The target, U3 small nucleolar ribonucleoprotein protein IMP3: MVRKLKFHEQKLLKQVDFLNWEVTDHNLHELRVLRRYRLQRREEYTRYNQLSRAVRELARRLRDLPERDPFRVRASAALLDKLYAMGLVPTRGSLELCDSVSASSFCRRRLPTLLLKLRMAQHLQAAVAFVEQGHVRVGPDVVTDPAFLVTRSMEDFVTWVDSSKIKRHVLEYNEERDDFDLDA

The starting design, a 72-residue minibinder: MSESARELIELIVEFIEGWLAGPPSARLGEAERERFARRRAETGSDEENEAEEDAEAASMQRLLDVVRAFLQ

Predicted structure:
Amino acid sequence: MVRKLKFHEQKLLKQVDFLNWEVTDHNLHELRVLRRYRLQRREEYTRYNQLSRAVRELARRLRDLPERDPFRVRASAALLDKLYAMGLVPTRGSLELCDSVSASSFCRRRLPTLLLKLRMAQHLQAAVAFVEQGHVRVGPDVVTDPAFLVTRSMEDFVTWVDSSKIKRHVLEYNEERDDFDLDA
Amino acid sequence: MSESARELIELIVEFIEGWLAGPPSARLGEAERERFARRRAETGSDEENEAEEDAEAASMQRLLDVVRAFLQ
């Protein structure tokens, strides 16, 4: 069952706008990103924004160099490979793809956001809670940091630490209604 | 901080350091080379070109300092 949180979003937005920040275009965008991706701290946005700016500036300067320049060739290949591996760009095709890298690109690679993409959680608040409570494993390691960034290769290895524990809670609830067996 | 984010930061640091270590003229793009040649022809001096190169290096150094802080 999909549930929209019963929350007076207009009132919350109004309170946040008045209580926390001087309202500017920069602060409004930061607030939207923090709220949309459920970042725990403003410094997380600042780090992503500065990293995305560094990527874009490096790519811009590389594009200004002659295309046959050995430094440009080496640097652009390495940068695009790494950005692709992290999932920040869709392909390794050109330096122009780096212009699309933003703080939101990093936010979409956060573990709770990935849980939504993988349909392991219904909404982002639940995903953050699952991660903080230690229910999620990336490969062999339990990850409790909601700021953990998942690479393309790690996506296939994001699993529940104790899927029977979560399934057990779901099954206990369903025992009042239906006892058909999902385990073999 | 995830290992992959650290690797991206180190890559960016490596290339900015490499960019700063070379002579400024070796890192000029085509538009910059044309602008610098025009200024030299018009003024007979390298002062404006050198000032722009110094400002560029300072901007890249500030970017490097920000990115390095993430490794601390």
């Amino acid at each position: 069952m999909v549930r929209k949180l019963k929350f007076h979003e207009q009132k919350l937005l109004k309170q946040v706008d008045f209580l926390n920040w001087e309202v500017t275009d920069h602060n409004l965008h930061e607030l939207r990103v923090l709220r949309r991706y459920r970042l725990q701290r403003r410094e997380e946005y600042t780090r992503y924004n500065q990293l995305s700016r560094a990527v874009r500036e490096l790519a811009r300067r590389l594009r200004d160099l002659p295309e046959r320049d050995p430094f440009r060739v080496r640097a652009s290949a390495a940068l695009l490979d790494k950005l692709y591996a992290m999932g920040l760009v869709p392909t390794r095709g050109s330096l122009e793809l780096c212009d699309s890298v933003s703080a939101s690109s990093f936010c979409r690679r956060r573990l709770p956001t990935l849980l939504l993409k993988l349909r392991m959680a219904q909404h982002l608040q639940a995903a953050v809670a699952f991660v903080e409570q230690g229910h999620v494993r990336v490969g062999p390691d339990v990850v409790t940091d909601p700021a953990f960034l998942v690479t393309r290769s790690m996506e296939d290895f994001v699993t529940w630490v104790d899927s029977s524990k979560i399934k057990r809670h779901v099954l206990e609830y369903n025992e009042e209604r239906d006892d058909f067996d999902l385990d073999a | 901080m995830s290992e992959s984010a650290r690797e991206l930061i180190e890559l960016i640091v490596e290339f900015i350091e490499g960019w700063l270590a070379g002579p400024p003229s070796a890192r000029l793009g085509e538009a910059e080379r044309e602008r610098f040649a025009r200024r030299r022809a018009e003024t007979g001096s390298d002062e404006e070109n050198e000032a722009e190169e110094d400002a560029e290096a300072a901007s890249m150094q500030r970017l490097l300092d920000v990115v390095r802080a993430f490794l601390q």

The site on IMP3 was mostly helical, with a nonpolar stretch (Leu51, Leu58, Phe71, Ala78, Met86, Phe106) bordered by charged side chains. From binder helix 1, Leu8, Ile9, Leu11 and Phe15 covered this stretch, while Glu7 and Glu14 formed salt bridges with target Lys82 and Arg74. Binder helix 3 lay along the target helix bearing Arg47, Gln50, Ala54, Glu57 and Arg61. All structures and binding effects described here were computed, not measured.

Trial 1 combined F15Y and A26M, and predicted binding was reduced relative to the start. Binder Phe15 had rested against target Leu58, Phe71, Ala75 and Ala78, while the loop residue Ala26 only grazed target Asp69. The variant could not be placed reliably on the target, so neither the added hydroxyl nor the longer loop side chain could be singled out.

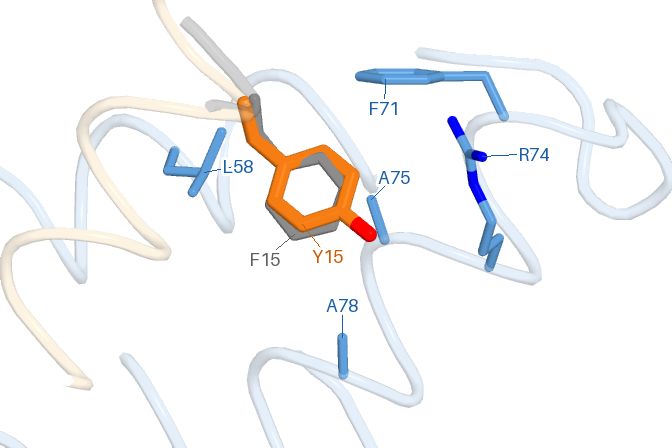
F15Y beside target Leu58, Phe71, Ala75 and Ala78, with the old side chain gray, the new one orange and target residues blue. Here and below, any dashes link polar atoms that lie close in one sampled model; the discussion ignores those that don't recur across predictions.

Trial 2, V66Y, left predicted binding essentially unchanged. Valine and tyrosine at this helix 3 position both leaned on target Gln50, so the large ring found no new partner. Elsewhere, small gains and losses appeared to cancel, and the start remained the running best.

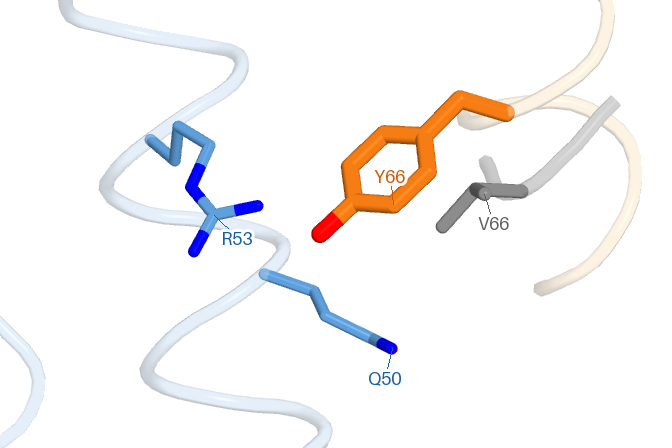
V66Y with target Gln50 and Arg53.

In trial 3, E14F was predicted to weaken binding. The mutation replaced the helix 1 carboxylate that paired with target Arg74, and no dependable bound structure emerged. A bulky nonpolar ring may have suited this charged edge poorly; the result did not establish that the salt bridge itself was needed.

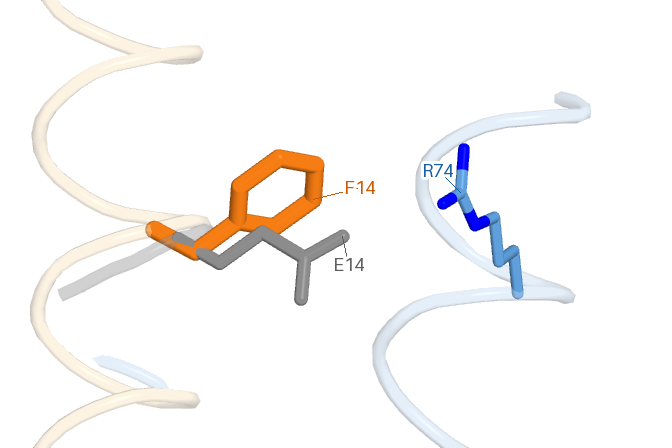
E14F with target Arg74.

Trial 4 introduced G29R, which was computed to be favorable. The loop glycine had brushed target Asp64, yet the arginine held no lasting contact. The gains lay elsewhere: binder Pro24 met target Phe71, binder Arg27 paired with target Asp69, and binder Ser2 reached target Leu149. Replacing a flexible glycine may have changed how the loop sat. This variant became the running best.

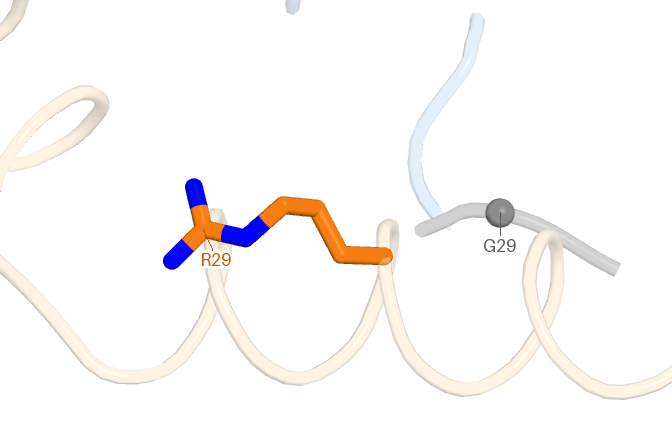
G29R, with the old binder laid onto the new pose and no target residue near enough to draw.

Trial 5 added A5M and G22M, together predicted to boost binding greatly. In helix 1, Ala5 had scarcely reached target Met86 and Leu149, whereas Met5 settled against Tyr48, Leu51 and Phe106. In the loop, Gly22 had lacked a stable partner, whereas Met22 covered target Leu65 and Phe71. Binder Ile12 and Trp19 also gained packing, although the contacts acquired in trial 4 disappeared.

Methionine is long, flexible and nonpolar, and the likely benefit was burial of hydrophobic surface toward both ends of helix 1. The share owed to each mutation was not isolated. Both were carried forward.

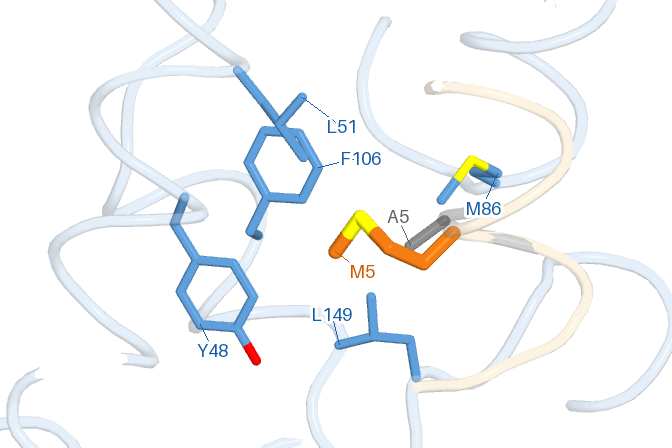
A5M among target Tyr48, Leu51, Met86, Phe106 and Leu149.

With L8E in trial 6, predicted binding was sharply reduced. Leu8, in helix 1, had nestled against target Lys82, Met86 and Phe106, and the variant had no trustworthy placement. Although a lysine lay nearby, the surroundings were largely nonpolar, and stripping water from a carboxylate there probably cost more than an ion pair could repay.

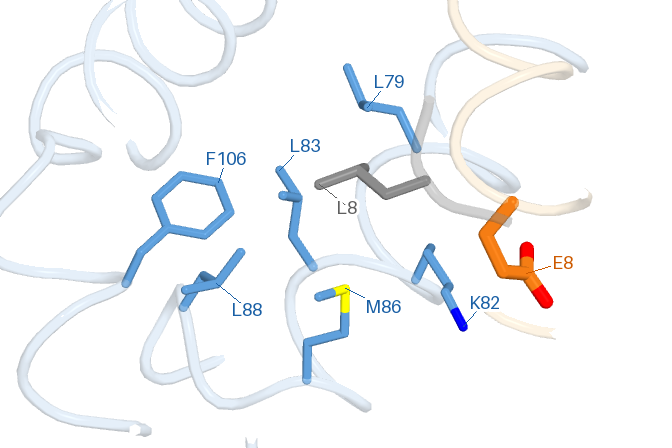
L8E laid onto the earlier design's pose, near target Lys82, Leu83, Met86 and Phe106.

Trial 7 combined S2I, E7W, L8S and M22L and was computed to be strongly unfavorable. Binder Ser2 had no regular partner, but Glu7 had paired with target Lys82, Leu8 had filled the patch by target Met86 and Phe106, and Met22 had covered target Leu65 and Phe71. Again the bound arrangement was uncertain. Trial 6 made the small, polar Ser8 a plausible suspect, without clearing the other mutations.

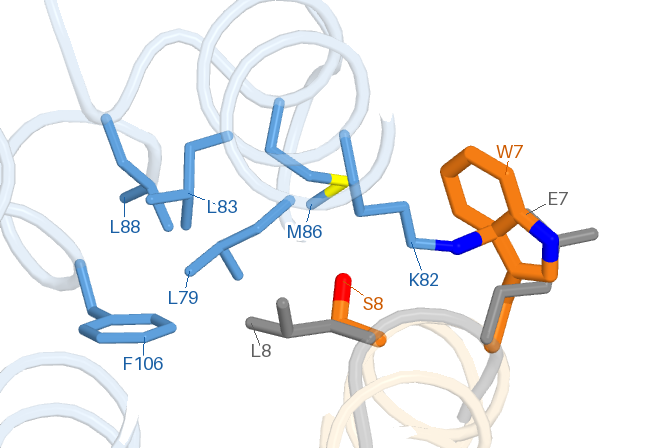
L8S and E7W with target Lys82, Leu83, Met86 and Phe106.

Trial 8 brought S4V, R29S, L63T and F70L, and the set was predicted to strengthen binding. In helix 1, Val4 traded the serine's hydrogen bond to target Lys82 for packing against Met86 and Thr151. In the loop, Ser29 still touched target Asp64 but gave up a salt bridge that Arg29 had formed by then.

In helix 3, Thr63 stayed on target Ala54 and made a hydrogen bond to Glu57, where leucine had only packed. Binder Leu70 retained target Arg47 and Leu51 but lost Gln50, and binder Ser59 and Met60 also engaged target Glu57. A better polar match around that glutamate may have helped, although no mutation could take sole credit. All four entered the running best.

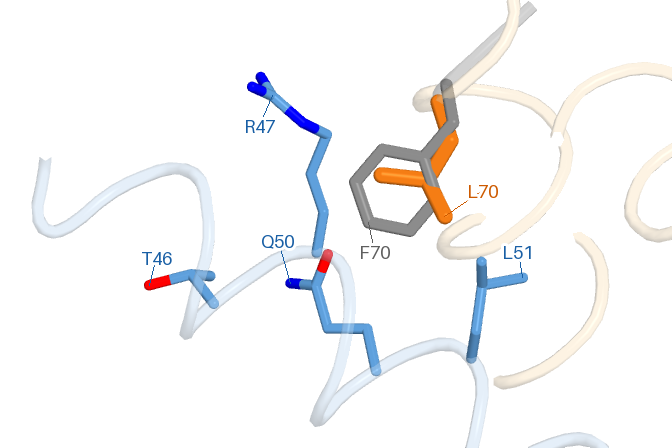
F70L with target Thr46, Arg47, Gln50 and Leu51.

Trial 9 made the reversion V4S, and predicted binding was about the same. Serine kept target Met86 but lost Thr151, while binder Leu8 and Ile12 picked up target Leu51. Valine therefore seemed unnecessary for the preceding gain, though it stayed in the running best.

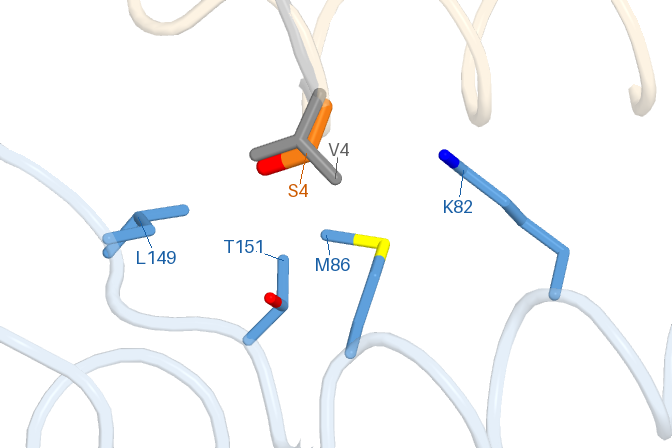
V4S with target Lys82, Met86, Leu149 and Thr151.

In trial 10, G18I, M22L, S29K and T63K were together predicted to diminish binding. Binder Ile18 pressed on target Phe71, which glycine had hardly reached, and Lys29 formed a salt bridge with target Asp64. However, binder Leu22 kept target Leu65 without Phe71, and Lys63 kept target Ala54 without the hydrogen bond to Glu57. Binder Ser59 lost its bond to that glutamate too. These losses may have outweighed the new contacts.

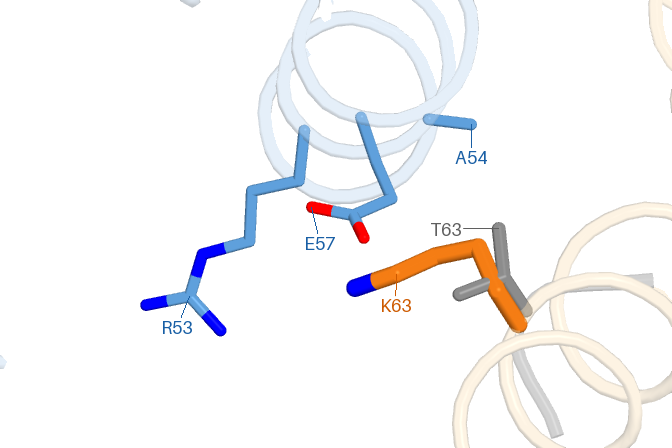
T63K with target Arg53, Ala54 and Glu57.

Trial 11, F15M, was computed to be roughly neutral. Methionine preserved packing with target Leu58, Ala75 and Ala78 and exchanged Phe71 for Leu79. A flexible nonpolar chain could apparently stand in for the ring, even as binder Glu14 lost its salt bridge. Phe15 was retained.

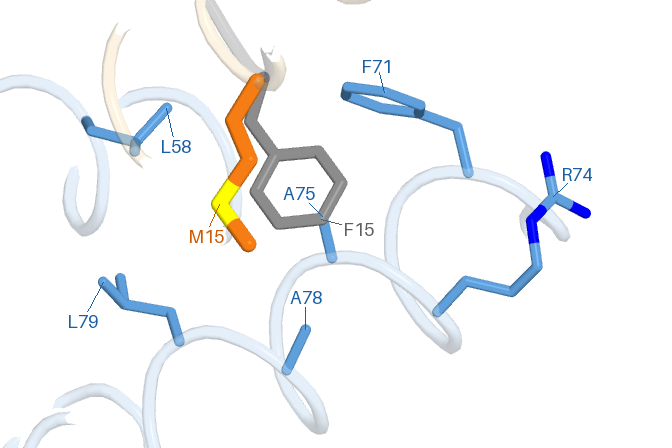
F15M among target Leu58, Phe71, Ala75, Ala78 and Leu79.

Trial 12 paired V4S with E32K, leaving predicted binding effectively unchanged. Binder Ser4 again kept only target Met86. Glu32, in helix 2, had sat near the like charge of target Asp64, but the lysine found no lasting partner. Removing the apparent repulsion brought no net benefit, perhaps because water already screened it, and neither mutation was kept.

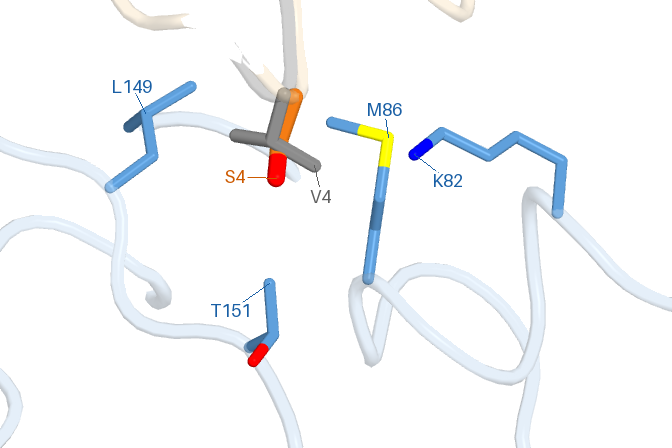
V4S beside target Met86 and Thr151, with Lys82 and Leu149 also drawn.

S59L, in trial 13, made little difference to predicted binding. This helix 3 position gave up its hydrogen bond to target Glu57 and touched target Leu12 instead, while binder Met60 also left Glu57. Nonpolar packing may have compensated for the polar contact. The running best kept serine.

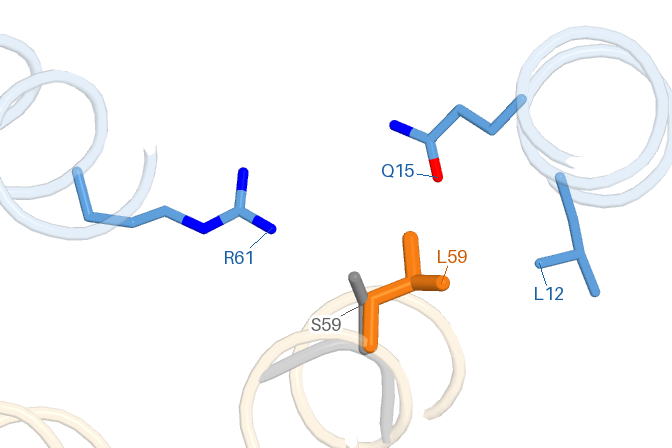
S59L, with the old binder laid onto the new pose, near target Leu12, Gln15 and Arg61.

Trial 14 joined F15Y and E56M, and predicted binding held about level, so neither was adopted. Binder Tyr15 kept all the phenylalanine's partners. In helix 3, Met56 still lay against target Arg61, without the salt bridge. Tyrosine was thus tolerated here, suggesting that the outcome of trial 1 involved A26M or the less robust starting interface.

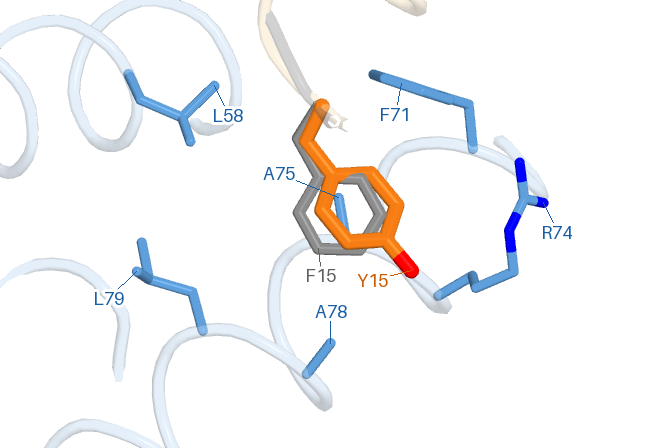
F15Y among target Leu58, Phe71, Ala75, Ala78 and Leu79.

Trial 15 combined V4M, G18Y, M22Y and E56W, which were predicted to weaken binding severely. Binder Met4 preserved contact with target Met86 and Thr151, and Tyr18 reached target Phe71. But binder Tyr22 lost hold of target Leu65 and Phe71, and Trp56 merely skimmed target Arg61, with no salt bridge. The rigid aromatic rings perhaps could not fit where flexible chains had, though their separate effects remained unresolved.

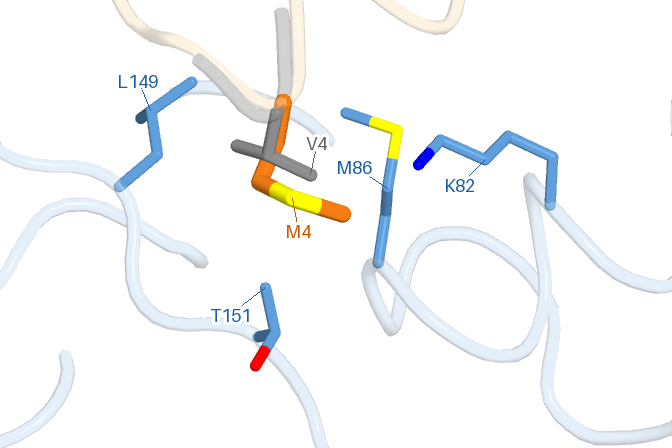
V4M with target Lys82, Met86, Leu149 and Thr151.

In trial 16, E14Q and F15D were computed to be about neutral. Binder Gln14 lost the link to target Arg74, and Asp15 kept target Leu58 and Ala75 but not Phe71 or Ala78. The salt bridge appeared dispensable. The contacts did not explain why a charge was tolerated on this nonpolar patch, and the running best stood.

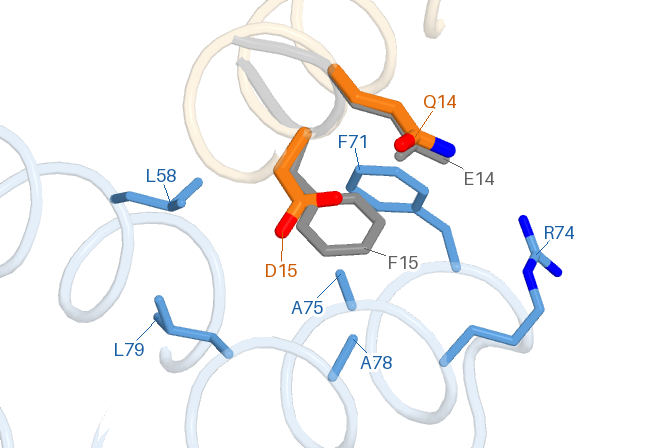
F15D and E14Q with target Leu58, Phe71, Arg74, Ala75 and Ala78.

Trial 17, W19E, was computed to be unfavorable. Trp19, in helix 1, had lain against target Arg61 and Phe71; glutamate touched both and added a salt bridge to the arginine. Meanwhile, binder Glu56 lost its own bridge to that residue, and Ser59 and Met60 lost target Glu57. The new ion pair probably just displaced an existing one, at the price of the broad indole surface.

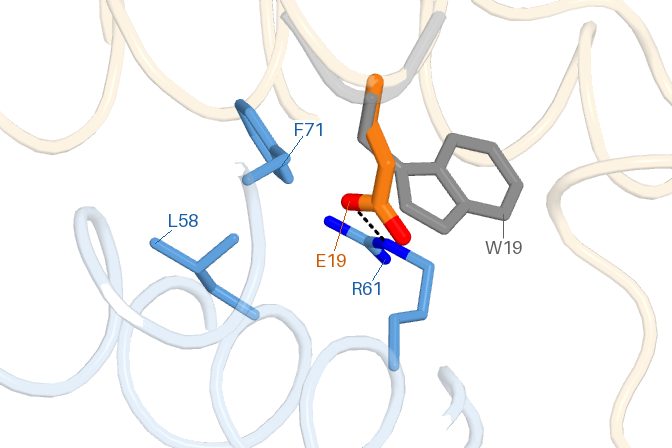
W19E with target Leu58, Arg61 and Phe71.

Trial 18 introduced L11F, A26V, R27F and E56A, and predicted binding was reduced. In helix 1, Phe11 added target Leu79 to Ala78 and Lys82, while the loop residues Val26 and Phe27 made only glancing contact. Binder Ala56 held target Arg61 through a backbone hydrogen bond in place of packing and a salt bridge. Binder Glu7 and Glu14 also lost their ion pairs, and Ile12 left target Val55, possibly because the larger ring shifted helix 1.

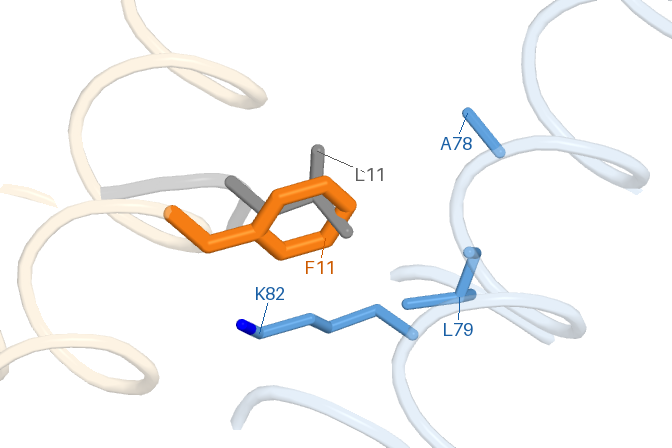
L11F with target Ala78, Leu79 and Lys82.

The overall best was the design from trial 8, with predicted binding greatly improved over the start. It carried S4V, A5M, G22M, G29S, L63T and F70L.

Its sequence: MSEVMRELIELIVEFIEGWLAMPPSARLSEAERERFARRRAETGSDEENEAEEDAEAASMQRTLDVVRALLQ

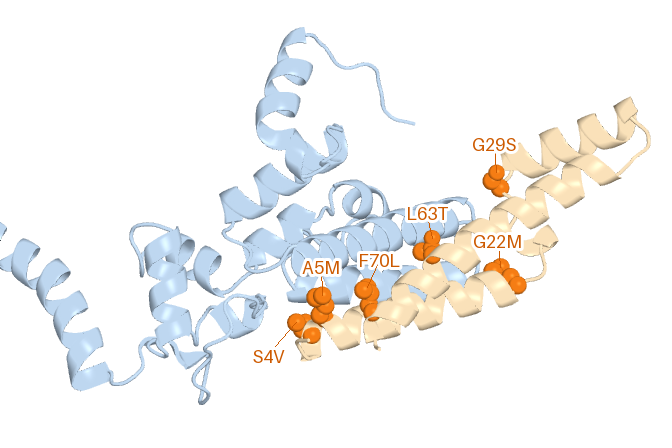
The final complex, with the target pale blue, the binder pale orange and side chains that differ from the start as orange spheres.

Taken together, the predictions favored a binder that covered the target's nonpolar stretch from end to end. That meant leucine at binder position 8 against target Met86 and Phe106, tryptophan at 19 against target Arg61 and Phe71, and flexible methionines at 5 and 22, introduced as a pair, reaching target Tyr48 and Leu51 at one end and Leu65 and Phe71 at the other. Binder Ile9, Leu11, Ile12 and Phe15 completed this face, although position 15 accepted varied chemistry once the methionines were present.

On helix 3, the favored design offered hydrogen bonds to target Glu57, notably from binder Thr63, and a long, flexible side chain at 56, glutamate or methionine, for target Arg61. Both preferences rested on grouped mutations. Binder positions 4, 32, 59 and 66 tolerated the alternatives tried. The predictions argued against a charge or small polar residue at 8, glutamate at 19, phenylalanine at 14 and, less certainly, large aromatics at 22 and 56. They gave no support to sacrificing nonpolar packing for an extra salt bridge.